# Fitting a minibinder to a Lachnospiraceae pseudouridine synthase

The target is a pseudouridine synthase from Lachnospiraceae, a member of the enzyme family that converts uridine in RNA to pseudouridine. The site consists of exposed strands, their adjoining loops and a nearby helix, and the binder is a 79-residue miniprotein. All structures and binding effects here come from computation, not experiment.

Target sequence: MNRILIYRISEKDSPCTVESFLKARGYSRQIIIQLKKNSNSIKANGRWAYIKTMLHTGDELMIFLEEPQSSERILPVPLPLSVVYEDEDILVVDKPADMPVHPSINNYDNTLANAVAYYYQSDKEPFVFRCINRLDRDTTGLLIVAKNALSASILSAQMKERQIHRTYLALCDGTLPSSQGTIDAPIARREGSAIERCVDFENGERAVTHYRVLETCSQVTLAELRLETGRTHQIRVHMQYLGAPLMGDYLYHPDFTRISRVALHSSALEFMHPITGKPMRFHVPLPEDMEKARQPRRI

Starting binder: MFRLDDPEFDEEARRYARAAFELAKRRFGDDAASFVLELSRAEVTIDGTTLKVYTLRFSNGRRYRFLVYDGEIKLKQAR

Structure prediction before any mutation:
């Protein structure tokens, strides 16, 4: 979405070019290129300026970020959307089960991207879907959507630097070896599979999951999980590797006696706001199906 | 589905859901519906300040988000 940013040049930054000032503030190369192409994108002290314009202490810099067009191939569809938080720069949602994040083959109108595109359709301006973290189709919980390219660039850098903290809740079948622990086991694609992953110490990519047991009742464990890494199916594979696979996992533990989907929920996110720099924390409780599944079944 | 008198919700959630429903009726008129079909909740902490967010869906299909801050209900958004 379109965004206007206003900066006051401090003595610390002066003298500098517009380009060097923006690069220091998380503007990606692609954003800089886009600003160069649009002659109406930069003002210095109320006058149209260029990427090479020199800035001095007390100058006012105004940046007009524009989206040239909406995301291609994302159809707006009036799907369920649970909005937790929204401002000019971010949208935080609580994703339901049975919803992929991005369109793919056979999933072109049933995704979070379709729902968010519909949510912004009435704004009558270009919208590009930029999701910062990912959840599997049947995983529920918190996702961050960036509303502009600058917010996406800054949040993506936080993700790379492991400054976005992700907390999950899971229902595991069985007991864990201790009340807390660390699973440090590399993950690779299982040979001969299009979608399955496995622990692979020889060819896997680094994957680290920290867990803490919250409760155990009748061979079902509610665990809190924190990720250092974000590999595909990481929690699902790591918990299977421990011998306490997730309930309802159609790939790694197809036991649907308590729940009809993988019992995994993104319950908390912590990060710094991409523009204001303020610390932010989001929390959503267990969904109803997981809450019911942790109770002992009656005959 | 959430009902305002459901004993399985905590007393705080029921109180805020009722107050938010009355606020929505006042702001958007009598077509807001007679009961809540759905309640979802989240917590948001910004710069050390924690807000509770409740999303209510009425029988007429409308959705409203309410923030609870310092015990006050603020209507932030309806979409």
């Amino acid at each position: 979405m379109n965004r206007i940013l206003i900066y006051r040049i401090s003595e610390k930054d002066s003298p500098c070019t517009v380009e060097s000032f923006l690069k220091a503030r998380g503007y990606s190369r692609q954003i800089i290129i886009q600003l160069k192409k649009n002659s109406n994108s930069i003002k210095a002290n109320g006058r149209w300026a260029y990427i090479k314009t020199m800035l001095h202490t007390g100058d006012e810099l105004m940046i007009f970020l524009e989206e040239p067009q909406s995301s291609e191939r994302i159809l707006p569809v009036p799907l369920p959307l649970s909005v937790v938080y929204e401002d000019e720069d971010i949208l935080v949602v609580d994703k339901p089960a049975d919803m992929p994040v991005h369109p793919s083959i056979n999933n072109y109108d049933n995704t979070l991207a379709n729902a968010v595109a519909y949510y912004y359709q009435s704004d009558k301006e270009p919208f590009v879907f930029r999701c910062i973290n990912r959840l599997d189709r049947d995983t529920t919980g918190l996702l961050i959507v960036a509303k502009n390219a600058l917010s996406a660039s800054i949040l993506s850098a936080q993700m790379k630097e492991r400054q976005i903290h992700r907390t999950y809740l899971a229902l595991c079948d069985g007991t864990l070896p201790s009340s807390q622990g660390t699973i440090d086991a590399p993950i690779a694609r299982r040979e001969g599979s299009a979608i399955e992953r496995c622990v692979d110490f020889e060819n896997g990519e680094r994957a680290v999951t920290h867990y803490r047991v919250l409760e155990t009742c009748s061979q079902v464990t509610l665990a809190e999980l924190r990720l250092e890494t974000g590999r595909t199916h990481q929690i699902r594979v790591h918990m299977q590797y421990l011998g306490a696979p997730l309930m309802g996992d159609y790939l790694y533990h197809p036991d649907f006696t308590r729940i009809s989907r993988v019992a995994l929920h993104s319950s908390a996110l912590e990060f710094m706001h991409p523009i204001t720099g303020k610390p932010m924390r989001f929390h959503v409780p267990l969904p109803e199906d997981m809450e019911k599944a942790r109770q002992p079944r009656r005959i | 589905m959430f009902r305002l008198d459901d004993p399985e919700f905590d007393e705080e959630a029921r109180r805020y859901a009722r107050a938010a429903f009355e606020l929505a009726k006042r702001r958007f008129g009598d077509d807001a519906a007679s009961f809540v079909l759905e309640l979802s909740r989240a917590e948001v902490t910004i710069d050390g300040t924690t807000l509770k967010v409740y999303t209510l869906r009425f029988s007429n299909g409308r959705r409203y988000r309410f923030l609870v801050y310092d015990g006050e209900i603020k209507l932030k958004q309806a979409r």

Below, residues numbered up to 79 are the binder's, and all higher numbers are the target's.

The starting binder lies along a target strand, with Glu43, Thr45 and Asp47 making backbone hydrogen bonds to His283, Arg281 and Pro279, respectively. Val44 packs against the target's Tyr85 and Phe282, and Ile46 against Tyr85 and Met280.

## I46Y, D47Y and R79V

The variant carrying I46Y, D47Y and R79V is predicted to bind the target less well than the starting design. It has no reliable pose, so its contacts are unknown. Tyrosines may be too bulky where Ile46 meets the target's Met280 and Asp47 meets Lys278, but Arg79, which rested on Tyr119, changes too.

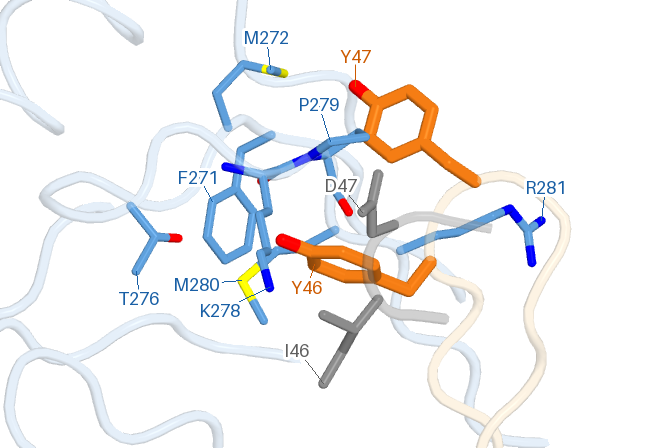
I46Y and D47Y on the earlier design's pose near target Lys278, Pro279 and Met280, with old side chains gray, new ones orange and target residues blue. Each close-up shows one of several predicted models, with close polar atoms joined by dashes; the discussion ignores those that don't recur across predictions.

## S40D, T45V and I46L

The modelled outcome of S40D, T45V and I46L is a loss of binding. Again, no trustworthy pose emerges. Loop residue Ser40 only grazed the target's Ser82, while Thr45 and Ile46 sat in the paired strand. Leucine favors strands less than isoleucine does, which might matter here. The starting design stays.

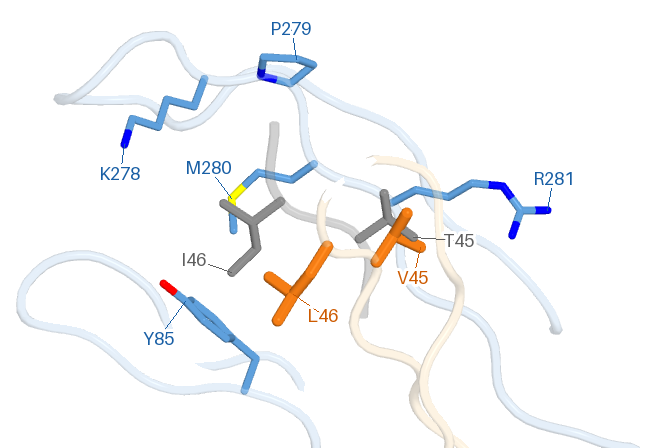
I46L and T45V on the earlier design's pose, beside target Tyr85, Met280 and Arg281.

## A42L, E43R and D47N

For A42L, E43R and D47N, the prediction is impaired binding. The variant cannot be placed with confidence. It enlarges Ala42, which touched the target's Val84, and removes negative charges near Arg281 and Lys278. Crowding or poorer charge matching could be responsible, and the substitutions are dropped.

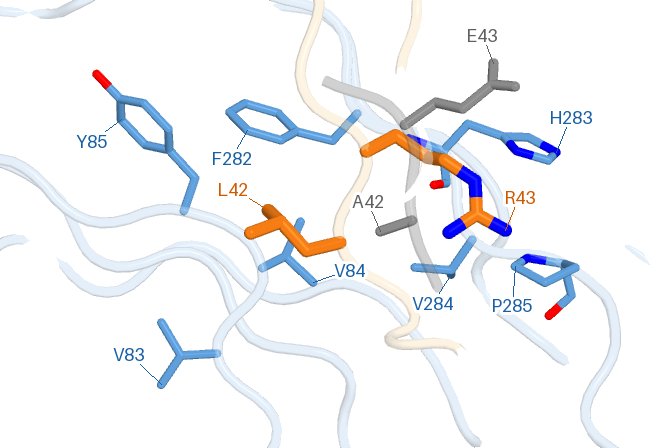
A42L and E43R on the earlier design's pose, near target Val84, His283 and Pro285.

## T55V

Where T55V is made, the binder's predicted affinity climbs. Thr55 only brushed the target's Val83, and valine makes no lasting contact, so the effect looks indirect. Elsewhere, Leu67 now packs against Tyr85, Tyr69 hydrogen bonds to Lys278, and Lys76 meets Glu86. Valine may steady the binder's sheet. This becomes the best design so far.

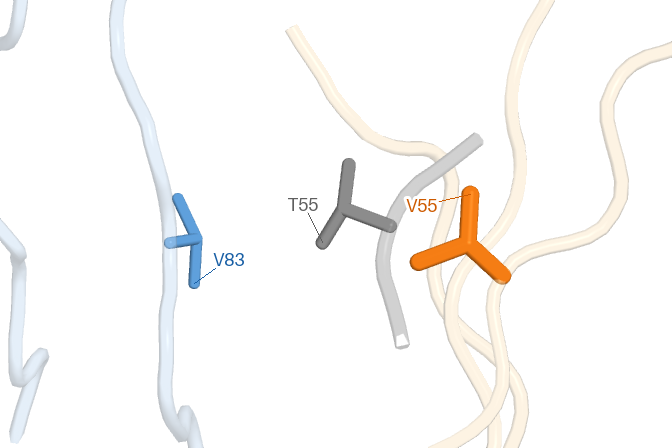
T55V with target Val83.

## A42I, I46F and R79M

Introducing A42I, I46F and R79M sharply lowers the computed affinity. No dependable pose remains to explain why. Larger side chains might crowd the target's Val84 at position 42, or Tyr85 and Met280 at position 46, while Arg79 was barely in contact. None is kept.

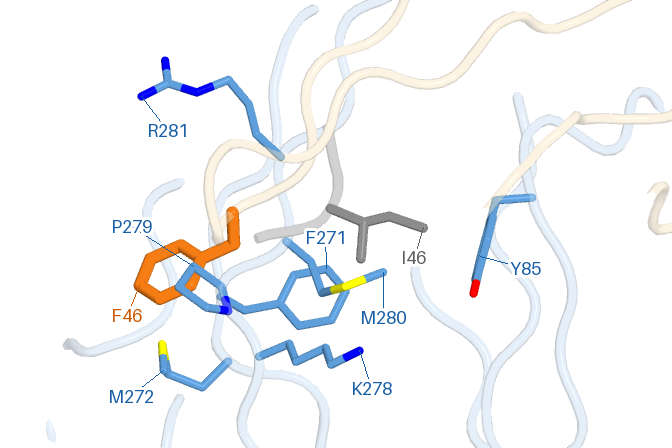
I46F on the earlier design's pose, beside target Tyr85 and Met280.

## R65K, Y69L and R79L

R65K, Y69L and R79L are expected to leave the binder holding the target far less tightly. The pose becomes uncertain. Arg65 had hydrogen bonded to the backbone of the target's Val83, and Tyr69 to Lys278. Lysine offers fewer hydrogen-bonding options than arginine and leucine's side chain has none, a plausible cost. The T55V design stands.

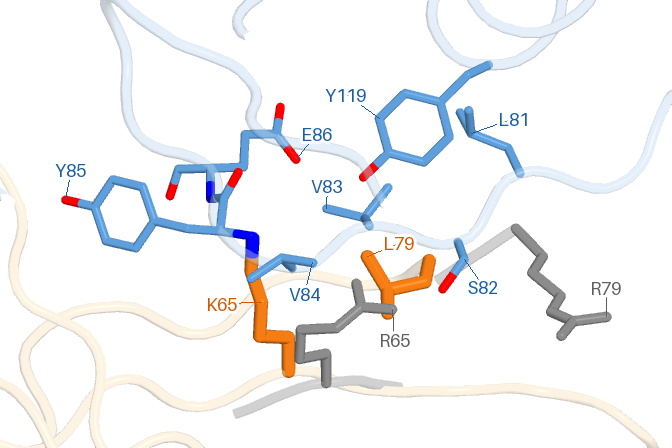
R65K and R79L on the earlier design's pose, near target Leu81, Val83 and Tyr119.

## K76Y

The K76Y variant is predicted to bind better. On its strand, Lys76 packed only against the target's Glu86. Tyrosine spreads across Val83, Val84, Tyr85 and Glu86, and hydrogen bonds to the Glu86 backbone. A broad ring with a polar tip seems well suited to this mix of greasy side chains and exposed backbone.

Meanwhile, Arg65 gains a hydrogen bond to Ser82 but stops packing on Val83, and Ala42 leaves Val84. K76Y is carried forward.

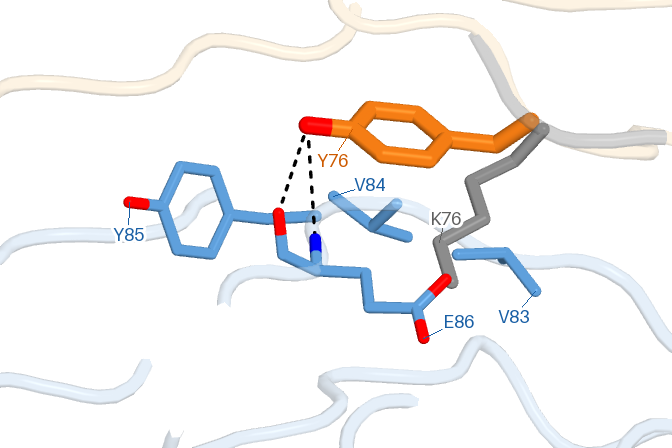
K76Y beside target Val83 through Glu86, with the old binder laid onto the new pose.

## I46F, Y76F and Q77L

The computed result of I46F, Y76F and Q77L is a large loss. Phe46 keeps isoleucine's partners and adds the target's Phe282, and Leu77 retains glutamine's backbone pairing with Val83. Phe76 covers the same patch as tyrosine but loses the hydrogen bond to Glu86. The missing hydroxyl is a reasonable suspect, though it is not tested alone. All three are discarded.

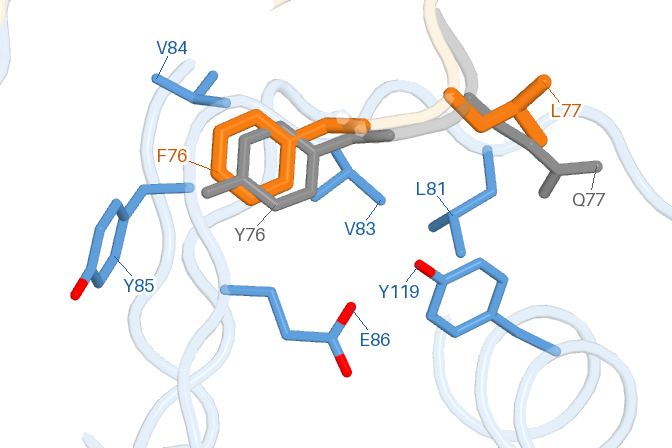
Y76F and Q77L near target Val83 through Glu86 and Tyr119.

## A42F

For A42F, modelling indicates severely impaired binding. Ala42 sat in a loop just within reach of the target's His283, Val284 and Pro285. With phenylalanine there is no credible pose, suggesting that a rigid ring does not fit. Alanine stays.

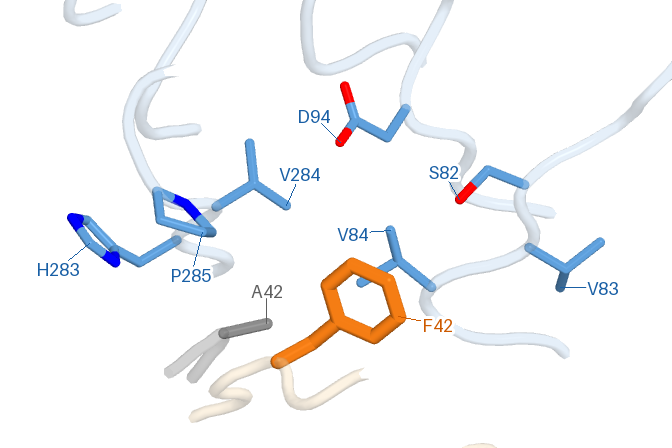
A42F near target Val84, His283, Val284 and Pro285.

## A42M

With A42M, predicted affinity rises. Methionine packs against the target's Val84 and Val284, where alanine had only glancing contacts. Lys74 also gains packing on Tyr85 and a hydrogen bond to the Glu86 backbone. A flexible, unbranched chain may fit where phenylalanine does not, an idea consistent with the earlier leucine and isoleucine combinations. This is now the best design so far.

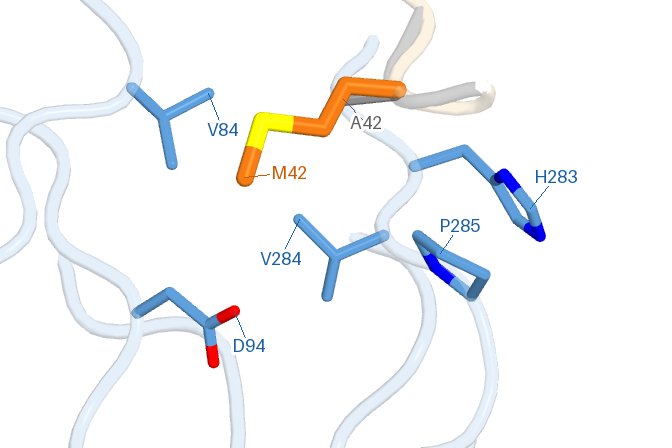
A42M with target Val84 and Val284.

## F58A, Q77R and R79N

Introducing F58A, Q77R and R79N raises the modelled affinity. Gln77 only skimmed the target's Leu81, whereas arginine reaches the helix, packing against Tyr119 and hydrogen bonding with it. Position 58 has no steady contact before or after, and position 79 stays marginal. Arginine's reach is the likeliest explanation, although it is not isolated.

Val44 and Leu67 regain packing on Tyr85, and Tyr76 shifts its hydrogen bond to the Val84 backbone. Glu43 loses a salt bridge with Arg281, and Lys74 loses its bond to Glu86. All three substitutions are kept.

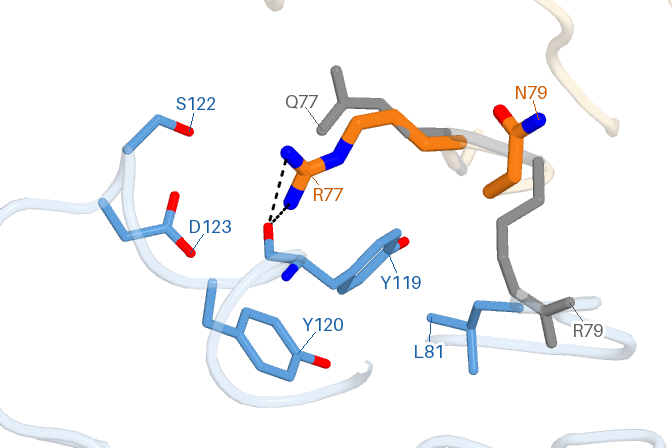
Q77R and R79N near target Leu81, Tyr119 and Asp123, with the old binder laid onto the new pose.

## R41G, K52P and L67V

R41G, K52P and L67V are predicted to loosen binding. Glycine gives up most of Arg41's packing against the target's Pro285. Val67 still meets Tyr85, and position 52 stays clear of the target. Lost packing or altered loop geometry could explain the decline. The variant is set aside.

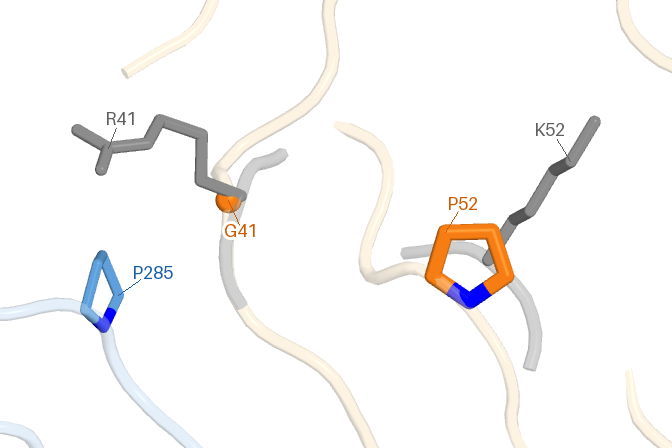
R41G and K52P, with target Pro285.

## L67V

The L67V variant is expected to bind about equally well. The shorter valine now barely reaches the target's Tyr85, so leucine's contact seems dispensable. This points toward R41G or K52P in the previous loss. Leu67 is retained.

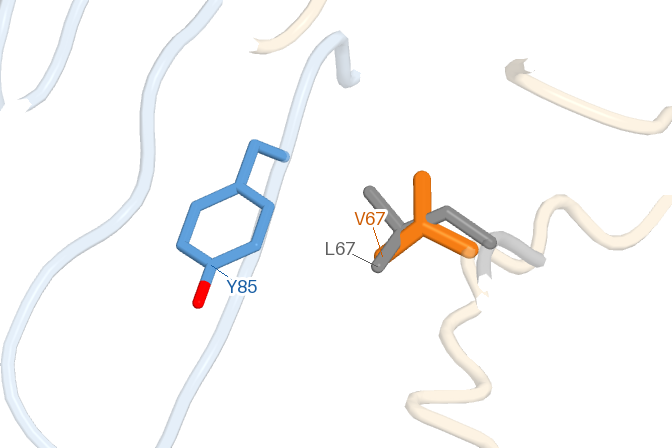
L67V beside target Tyr85.

## V55T, D70E and K74N

The modelled outcome of V55T, D70E and K74N is an improvement. Asp70 had no steady contact, but the longer glutamate forms a salt bridge with the target's Lys278. Asn74 hydrogen bonds to the Glu86 backbone, where lysine only grazed Tyr85. Either could contribute. Position 55 returns to threonine, still without steady contact, and Met42 loses its packing on Val284. The set is carried forward.

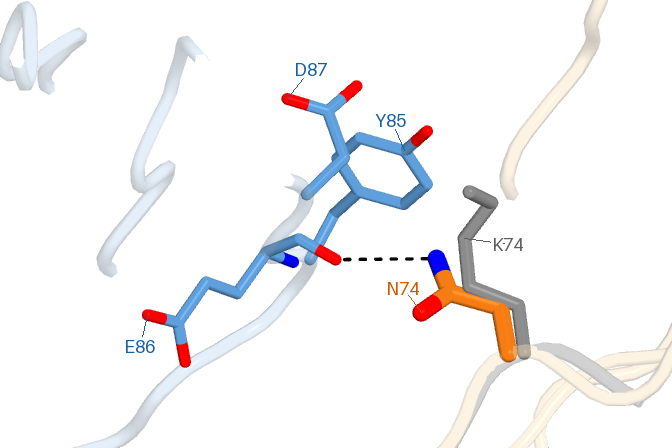
K74N beside target Tyr85, Glu86 and Asp87.

## L67I, Y76M and R77Q

For L67I, Y76M and R77Q, the prediction is much weaker binding. Ile67 and Met76 keep the old packing partners, but methionine loses the hydrogen bond to the target's Val84 backbone. Gln77 still touches Tyr119, yet lacks the hydrogen bonds to Tyr119 and Ser122 and the salt bridge to Asp123 that arginine had by then.

Although Met42 regains Val284, Val44 leaves Tyr85 and Ala78 loses its backbone pairing with Val83. Packing alone apparently cannot replace these polar contacts, and the substitutions are dropped.

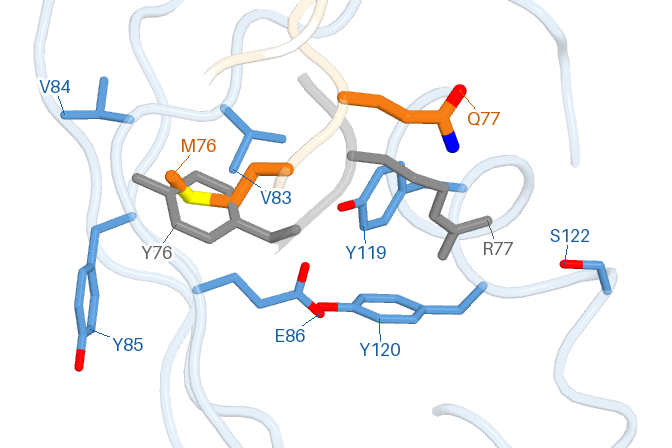
Y76M and R77Q near target Val83 through Glu86, Tyr119 and Ser122.

## The resulting design

The best design overall carries A42M, F58A, D70E, K74N, K76Y, Q77R and R79N. It is predicted to bind far better than the start, with a confidently modelled interface.

Final binder: MFRLDDPEFDEEARRYARAAFELAKRRFGDDAASFVLELSRMEVTIDGTTLKVYTLRASNGRRYRFLVYEGEINLYRAN

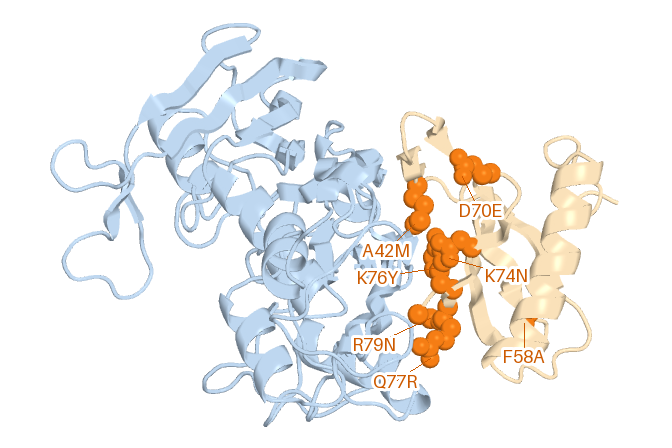
The final complex, with the target pale blue, the binder pale orange and side chains that differ from the start as orange spheres.

## What this target wants

The predictions favor keeping binder residues 43 to 47 paired with the target's Pro279 to His283 strand, with Val44 and Ile46 covering Tyr85, Phe282 and Met280. Every variant replacing Ile46 fares worse, though always alongside other substitutions.

The clearest single preferences are a flexible hydrophobic methionine at 42, against Val84, and tyrosine at 76, combining broad packing with a hydrogen bond to the target's backbone. Combined substitutions support a long, positive arginine at 77 for Tyr119 and Asp123, glutamate at 70 for Lys278, and asparagine at 74 for the Glu86 backbone. Position 67 tolerates a smaller hydrophobic residue.

The models argue against phenylalanine at 42 and, less directly, against glycine at 41 or weakening the hydrogen-bonding side chains at 65, 69, 76 and 77.